# Substitutions in a minibinder against DOPA 4,5-dioxygenase

The target is a DOPA 4,5-dioxygenase from Chloroflexota, or possibly one domain of that protein.

Target sequence: MSQNQTQDTTTRPPLALFADTDGELLEGTPGLSEDFHFHFYFDDGSRELALEVREQLKREATFGFQLPPVRSTPVGPHRFPIWSLWVDRANFAAAALWMMQHHGQHSVLVHPNIDDGYKDHTEHAMWLGKPEALKLEVFRH

The starting design is a largely helical minibinder of 75 residues: SEEEEEDIRILKRYLRRLYREEEFADDAGPEDLFRAFAERAAAGDEEAERALRIYRKLREIGRIPSIEELEWLIY

The predicted pose of the binder on its target:
């Protein structure tokens, strides 16, 4: 006797509805990321444009997010000023799609938060636009 | 050590909760983060008290020697 795996037959809701779903992370699951970070890199010459994108995200996003304070001087491993976008796992796809469409000429580091900061910022990371060098020495202590 | 890495995970989780629950100005810095953290611990939030003890332990051994390095854990 064969066992059939049940295929999930779903009526796919609109993209905006997915963005409104409260993300609930599986607490304590090894190897899973509870949230994802986007770090939107800029410099003095592009700061105004970069912050306009940040304001556009606030107006347009239909997904749950957090925006920590803007860092106008480099922080941690980042060699550029940044603004950052935090989303839970349930909102990651919608956030990534928005950022793909709006990062313009700016580099955006996209990484999970699993349990190894070095790996999360290197081998687990993705870049929109031009990849930039990081201060990796911050992870070696 | 594995104990230090676990302590860092606990501290990161708490700091992310703090950011979710507090309203920080867009130009807030590490002093603002730490003030909110310390105020919650002083007010008897047990999770904040645990996290603050962990931070102090990690600071004493030099793993997180300043509030600037504490802040960067969430970036």
């Amino acid at each position: 006797m064969s066992q059939n795996q049940t295929q999930d037959t779903t009526t796919r809701p609109p993209l905006a509805l997915f963005a409104d779903t409260d993300g609930e992370l599986l607490e304590g699951t090894p190897g899973l990321s509870e949230d994802f970070h986007f770090h939107f890199y800029f410099d003095d010459g592009s700061r105004e444009l970069a912050l306009e994108v940040r304001e556009q995200l606030k107006r347009e996003a239909t997904f749950g997010f957090q925006l920590p304070p803007v860092r106008s001087t480099p922080v941690g491993p980042h060699r550029f000023p940044i603004w950052s976008l935090w989303v839970d796992r349930a909102n990651f796809a919608a956030a990534a799609l928005w950022m793909m469409q709006h990062h313009g000429q700016h580099s955006v580091l996209v990484h999970p938060n699993i349990d190894d900061g070095y790996k999360d910022h290197t081998e687990h990371a993705m870049w929109l636009g031009k990849p930039e060098a990081l201060k990796l020495e911050v992870f070696r202590h | 050590s594995e104990e230090e890495e676990e302590d860092i995970r606990i501290l990161k989780r708490y700091l992310r909760r703090l950011y979710r629950e507090e309203e920080f100005a867009d130009d807030a810095g590490p002093e603002d983060l730490f003030r909110a953290f310390a105020e919650r611990a002083a007010a008897g939030d047990e999770e904040a008290e645990r996290a603050l003890r962990i931070y102090r332990k990690l600071r004493e051994i030099g793993r997180i020697p300043s509030i600037e390095e504490l802040e960067w854990l969430i970036y």

The site on the target includes strands bearing H37, H39, Q66, I82 and W86, a loop running from P68 to H78, and the end of the chain at H141. All structures and binding outcomes here are predictions from modeled complexes, not measurements.

Substitutions are always in the binder. Each variant is made from and compared with the parent sequence, the best design up to that point.

## R20L

The binder carrying R20L is predicted to underperform the parent sequence. In helix 1, leucine keeps arginine's contact with target Q66 and also reaches W86. However, binder Y19 loses its backbone hydrogen bond to Q66, and binder D26 loses its salt bridge with target R54. The added hydrophobic contact apparently does not repay these losses.

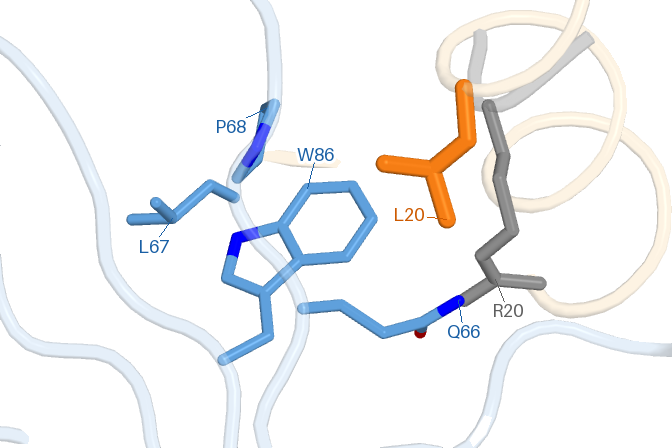
R20L near target Q66, P68 and W86, with the old binder laid onto the new pose, the old side chain gray, the new one orange and target residues blue. Throughout, dashed lines are the polar contacts of just the one model drawn; the text follows the consensus of the predictions, so the two can differ.

## Y75V

Introducing Y75V lowers the predicted affinity. The binder's terminal tyrosine lies against target H39, R71, V75 and I82, hydrogen bonds to P69 and R71, and uses its backbone to bond with H39, H78 and H121. Valine only contacts H78. It is probably too short to fill the space while holding the chain end beside the histidines.

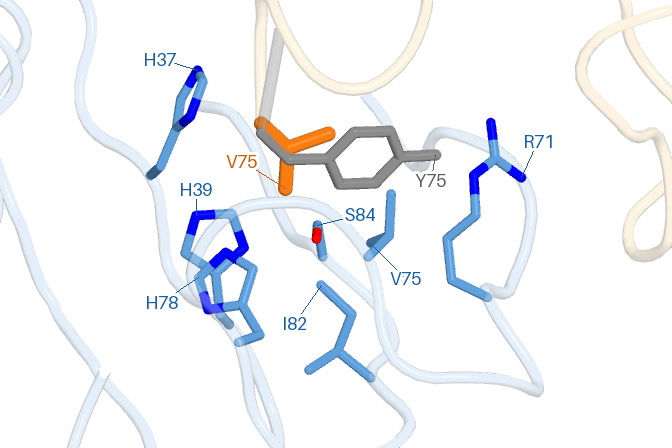
Y75V with target H39, R71, V75, H78 and I82.

## Y19W

Y19W may render the binder less potent than the parent sequence, according to the model. Tyrosine in helix 1 sits against target P68, P69 and W86, a nonpolar surface well suited to an aromatic ring. Tryptophan retains the backbone hydrogen bond to target Q66 but loses P68, suggesting that the larger ring fits less snugly.

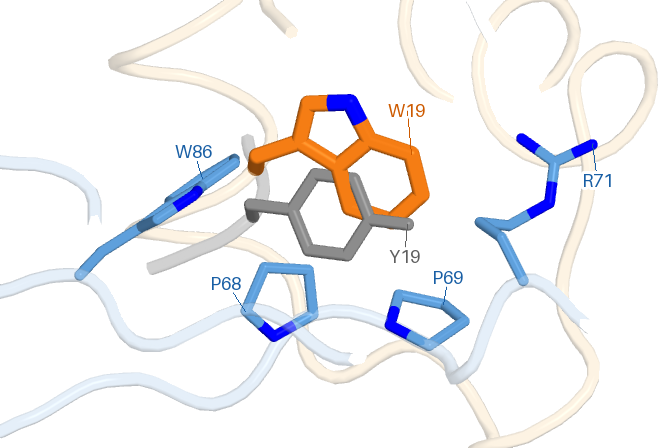
Y19W beside target P68, P69 and W86.

## D27I + E71K

With D27I + E71K, the binder is predicted to fall far short of the parent sequence, and the model cannot place it reliably. Binder E71, in helix 4, forms a salt bridge with target R71, so lysine would replace attraction with repulsion. Binder D27, in a loop, has no persistent target contact in this parent. Either substitution, or both, could be responsible.

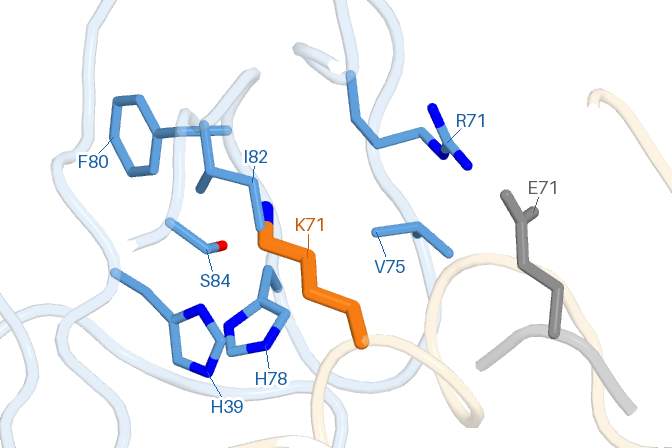
E71K near target R71, V75 and H78, with the variant laid onto the earlier design's pose.

## A28F

Introducing A28F reduces the computed affinity. Alanine in this loop touches target P69 and makes a backbone hydrogen bond to R71. Phenylalanine leans against both residues but loses the bond, while binder D26 loses its links to target R54 and V70. The bulky ring seems to push the loop out of position.

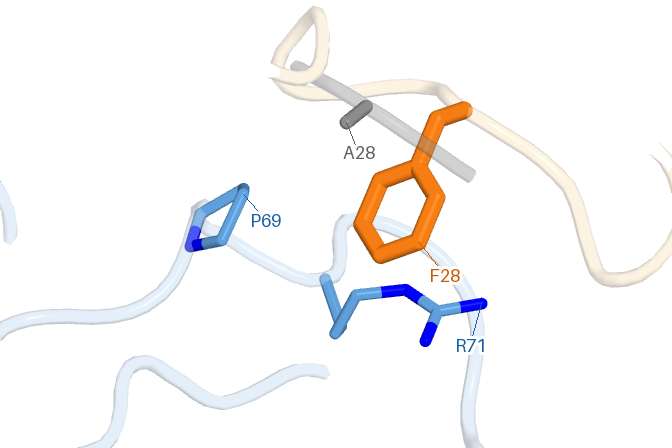
A28F beside target P69 and R71.

## R16M

R16M is expected to make the binder more potent. Arginine in helix 1 forms a salt bridge with target D35 and a hydrogen bond to N113. Methionine gives these up and settles against D35, H37 and W86, while binder R9 and K12 gain hydrogen bonds to target D115 and N113, respectively. An uncharged side chain may suit the neighboring rings better. This variant becomes the parent sequence.

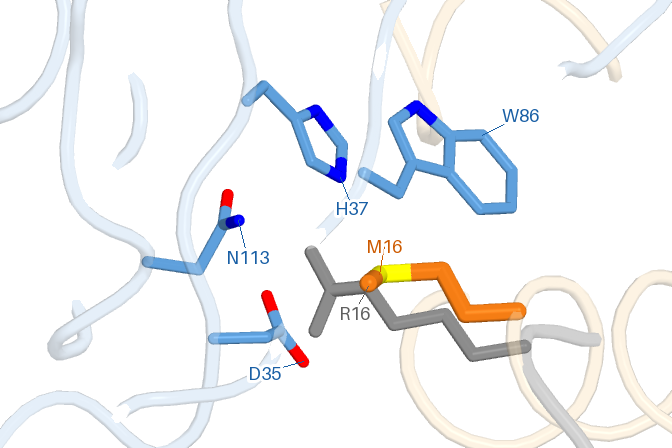
R16M among target D35, H37, W86 and N113.

## E71Y

The binder carrying E71Y underperforms the parent sequence in the prediction. Tyrosine rests against target R71 but cannot replace glutamate's salt bridge. Binder W72 gains contact with target F139, while binder R9 and A28 lose contact with target D115 and P69. Charge pairing appears to serve this position better than aromatic packing.

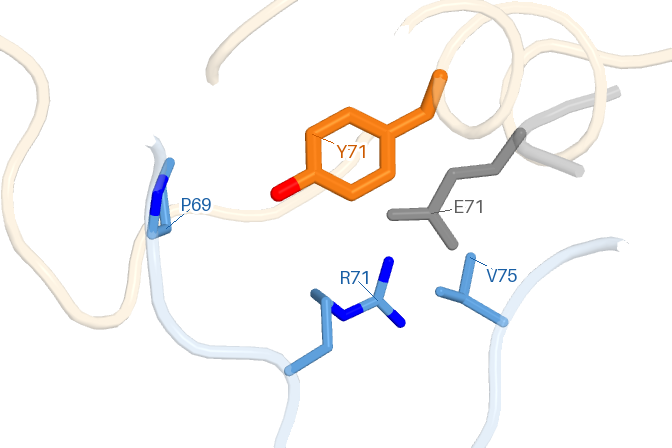
E71Y near target P69, R71 and V75.

## R9E + R63K

Introducing R9E + R63K leaves the predicted affinity about the same. In helix 1, E9 still touches target D115 but loses arginine's hydrogen bond to its backbone. In a loop, K63 leaves the like-charged target R140 and bonds to the backbone of H141. The effects may cancel, or both may be small. The parent sequence is retained.

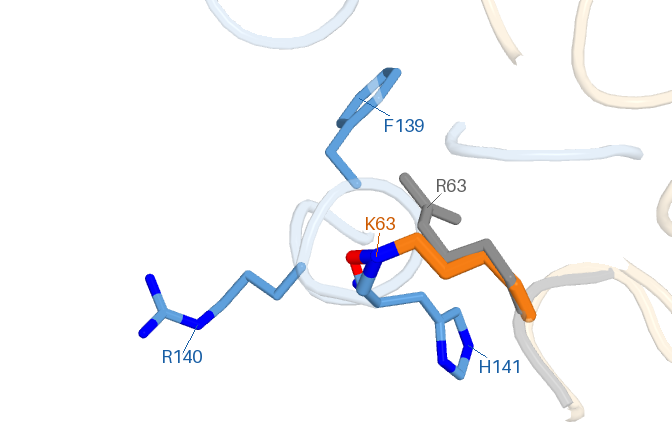
R63K beside target F139, R140 and H141.

## A25L

A25L is predicted to render the binder far more potent. Alanine in this loop only grazes target P69, whereas leucine contacts target M1. That residue begins the target chain and may be mobile, so the contact is an uncertain explanation.

The surroundings change too. Binder F24 meets target P69, binder M16 gains a backbone hydrogen bond to target Q66, and binder D26 now bonds to the backbone of target V70 through its side chain instead of its own backbone. Leucine may help by reseating the loop. This variant becomes the parent sequence.

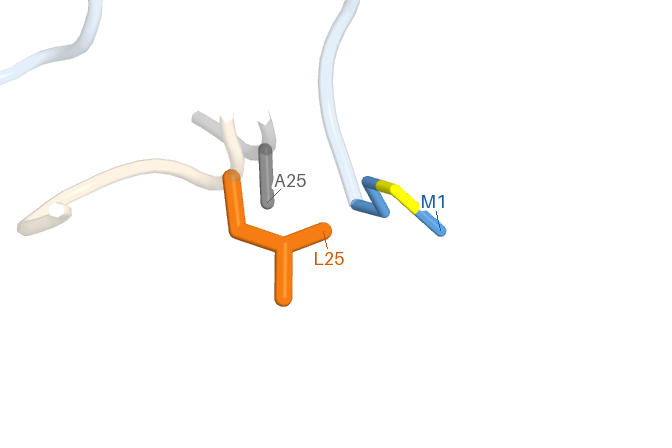
A25L with target M1.

## R13K + M16H

The binder carrying R13K + M16H is predicted to outperform the parent sequence. Histidine keeps methionine's contact with target W86 and its backbone hydrogen bond to Q66, loses D35, and adds a hydrogen bond to H37. Its ring can both pack and make polar bonds, which suits this mixed surface. Neither residue at position 13, also in helix 1, holds a lasting target contact. H16 is thus the likelier contributor, although it is not tested alone. Both substitutions are carried forward.

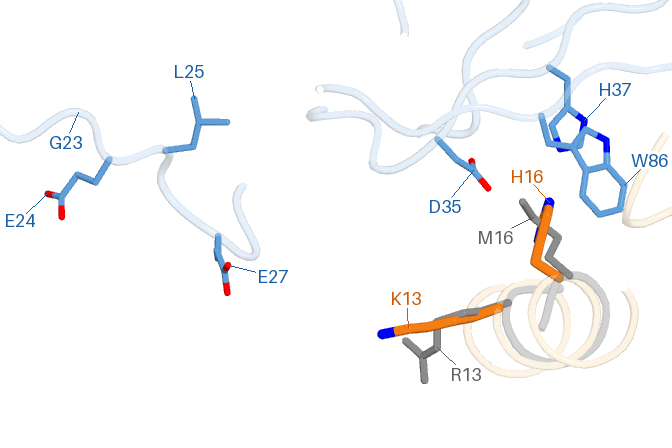
R13K + M16H, with target residues including D35, H37 and W86.

## R20L + E22D

Introducing R20L + E22D lowers the modeled affinity. Leucine presses more closely on target Q66 than arginine does, and binder H16 gains packing with target H37 but loses its backbone hydrogen bond to Q66. Loop position 22 stays clear of the target with either acid. The result resembles that of R20L alone, though E22D may contribute.

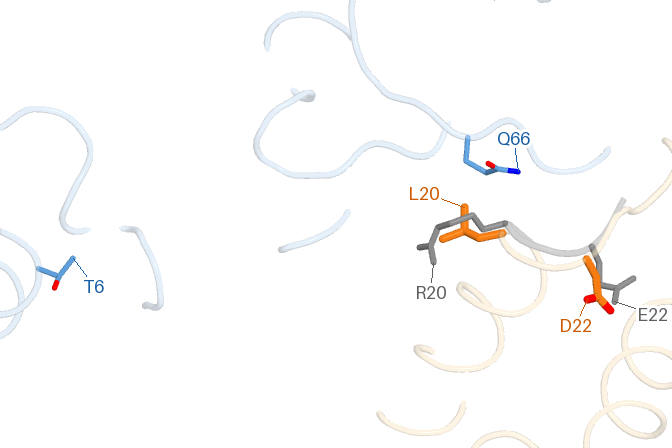
R20L + E22D with target T6 and Q66.

## D27V

D27V is expected to leave the binder far less potent, and its placement on the target becomes uncertain. In the current parent, D27 makes a backbone-to-backbone hydrogen bond with target V70 and bonds to both the side chain and backbone of S72. Valine's side chain cannot accept hydrogen bonds, and its branching may also disfavor the loop's shape.

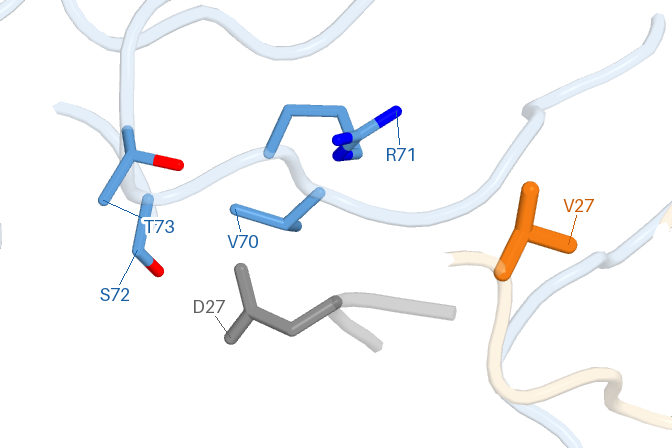
D27V near target V70, R71 and S72, with the variant laid onto the earlier design's pose.

## R20L + P65R

The binder carrying R20L + P65R falls far below the parent sequence in predicted binding. Proline in this loop rests against target H141, whereas arginine brings a positive charge near target R140. L20 again contacts target Q66, and binder H16 again loses its bond there. Binder F24 also loses target P69, and binder D26 loses its bond to target V70. Repulsion may add to the cost of R20L, but P65R is not tested separately.

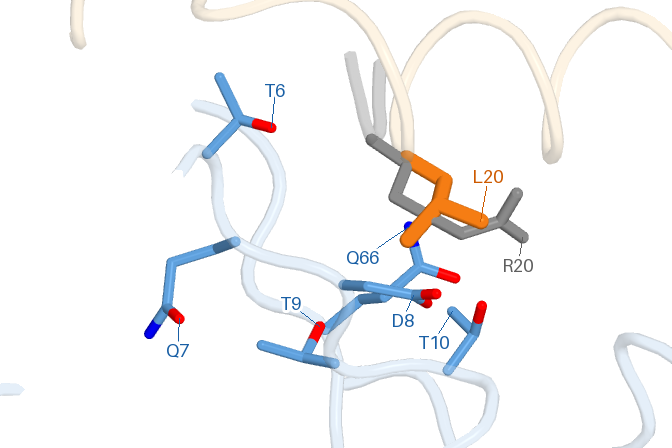
R20L near target Q66 and the stretch from T6 to T10.

## R20F + Y75R

Introducing R20F + Y75R sharply lowers the predicted affinity. F20 lies against target Q66. R75 keeps contact with target V75 and a backbone hydrogen bond to H121, but loses R71, I82 and the bonds to H39 and H78. Together with Y75V, this suggests that tyrosine's shape matters at the chain end, although R20F may share the cost.

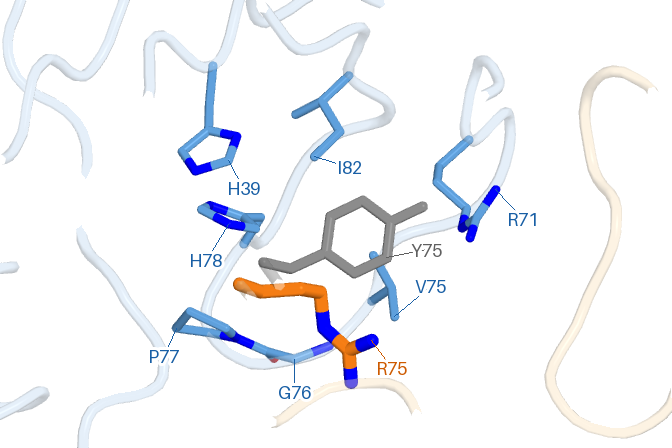
Y75R among target H39, R71, V75, H78 and I82.

## D26E + G29Y

D26E + G29Y may render the binder far less potent, the model indicates. The longer E26 still touches target V70 and gains a salt bridge with R47, but loses the hydrogen bond to the V70 backbone. G29 brushes target R71, while Y29 finds no lasting partner. Either the extra reach at 26 or the loss of glycine's flexibility could disturb the loop.

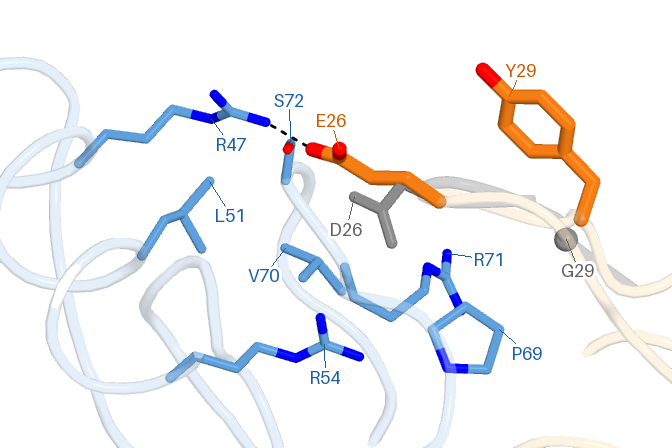
D26E + G29Y near target R47, V70, R71 and S72.

## D27A

With D27A, the binder is predicted to bind far more weakly than the parent sequence, and again no reliable placement emerges. Alanine is small and unbranched, so bulk alone is unlikely to explain the earlier valine result. Both substitutions remove the carboxylate, which points to the importance of its hydrogen bonding with target S72.

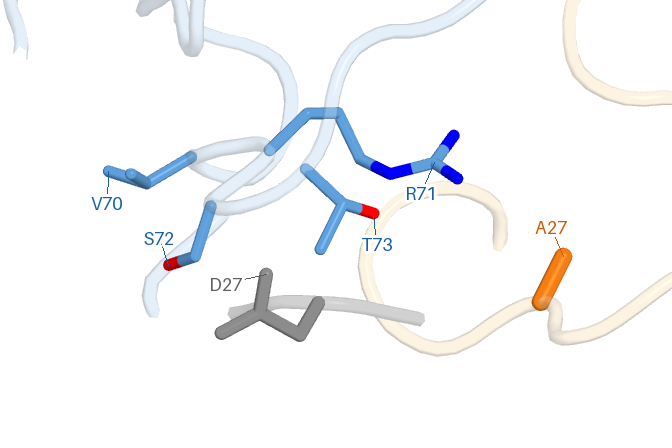
D27A near target V70, R71 and S72, with the variant laid onto the earlier design's pose.

## E23Q

Introducing E23Q keeps the predicted affinity roughly level. Neither glutamate nor glutamine at this loop position makes a sustained target contact, so removing the charge plausibly costs little. The parent sequence stays unchanged.

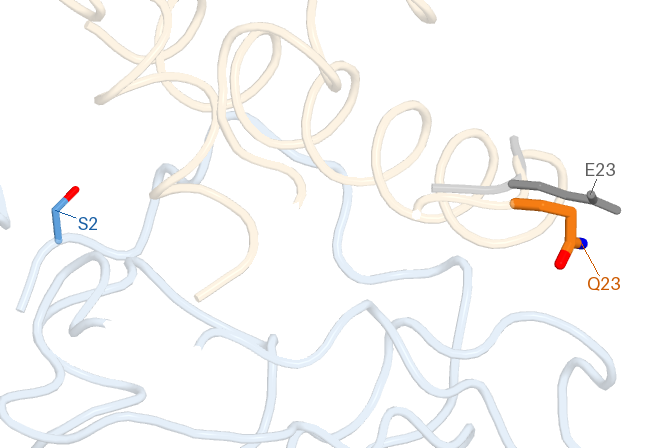
E23Q with target S2.

## D26H

D26H is computed to make the binder far less potent. Histidine bonds to the backbone of target L67 instead of V70. Binder F24 loses target P69, and binder D27 loses its bonds to the backbones of target V70 and S72. The short aspartate appears to keep the whole loop aligned with the target.

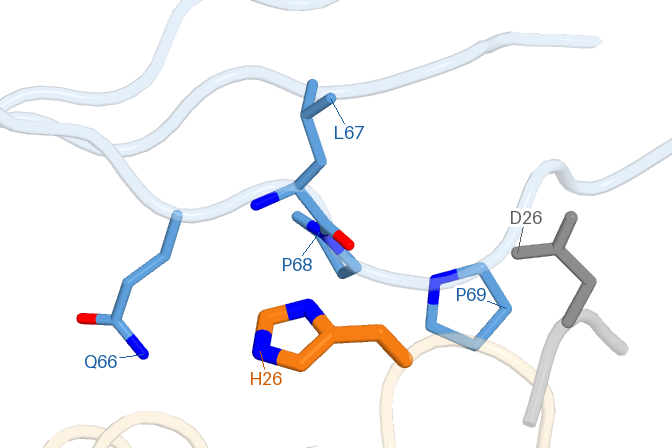
D26H near target Q66, L67, P68 and P69, with the old binder laid onto the new pose.

## The final design

The best design is the starting sequence with R13K + R16H + A25L, position 16 having passed through methionine. It is predicted to bind far better than the start, and its interface is modeled with confidence.

Final sequence: SEEEEEDIRILKKYLHRLYREEEFLDDAGPEDLFRAFAERAAAGDEEAERALRIYRKLREIGRIPSIEELEWLIY

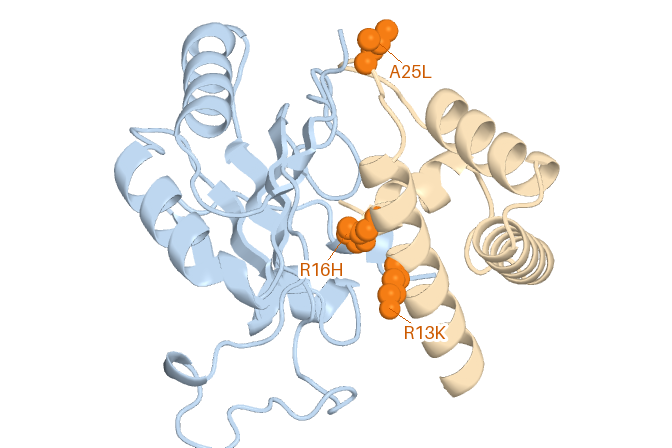
The whole final complex, with the target pale blue, the binder pale orange and side chains that differ from the start as orange spheres.

## What the target wants from a binder

In helix 1, the predictions favor a side chain at 16 that can rest against target W86, ideally histidine bonding to target H37. They favor tyrosine over tryptophan at 19, against target P69 and W86. Arginine is best kept at 20, since every variant replacing it fares worse.

In the following loop, the predictions favor leucine at 25, beside the F24 that contacts target P69, and aspartates at 26 and 27 to hydrogen bond with target V70 and S72. They disfavor larger residues at 26, nonpolar residues at 27 and a bulky ring at 28. Position 23 tolerates losing its charge.

Toward the binder's C terminus, P65 and E69 meet target H141, W72 covers target G76 and V138, and I74 contacts target W86, though none is varied alone. The predictions favor an acid at 71 to pair with target R71 and a terminal tyrosine whose backbone reaches target H39, H78 and H121. With less certainty, they disfavor positive charges at 65 and 71, close to target arginines. Throughout, they tend to disfavor new contacts gained at the expense of hydrogen bonds to the target segment from Q66 to S72.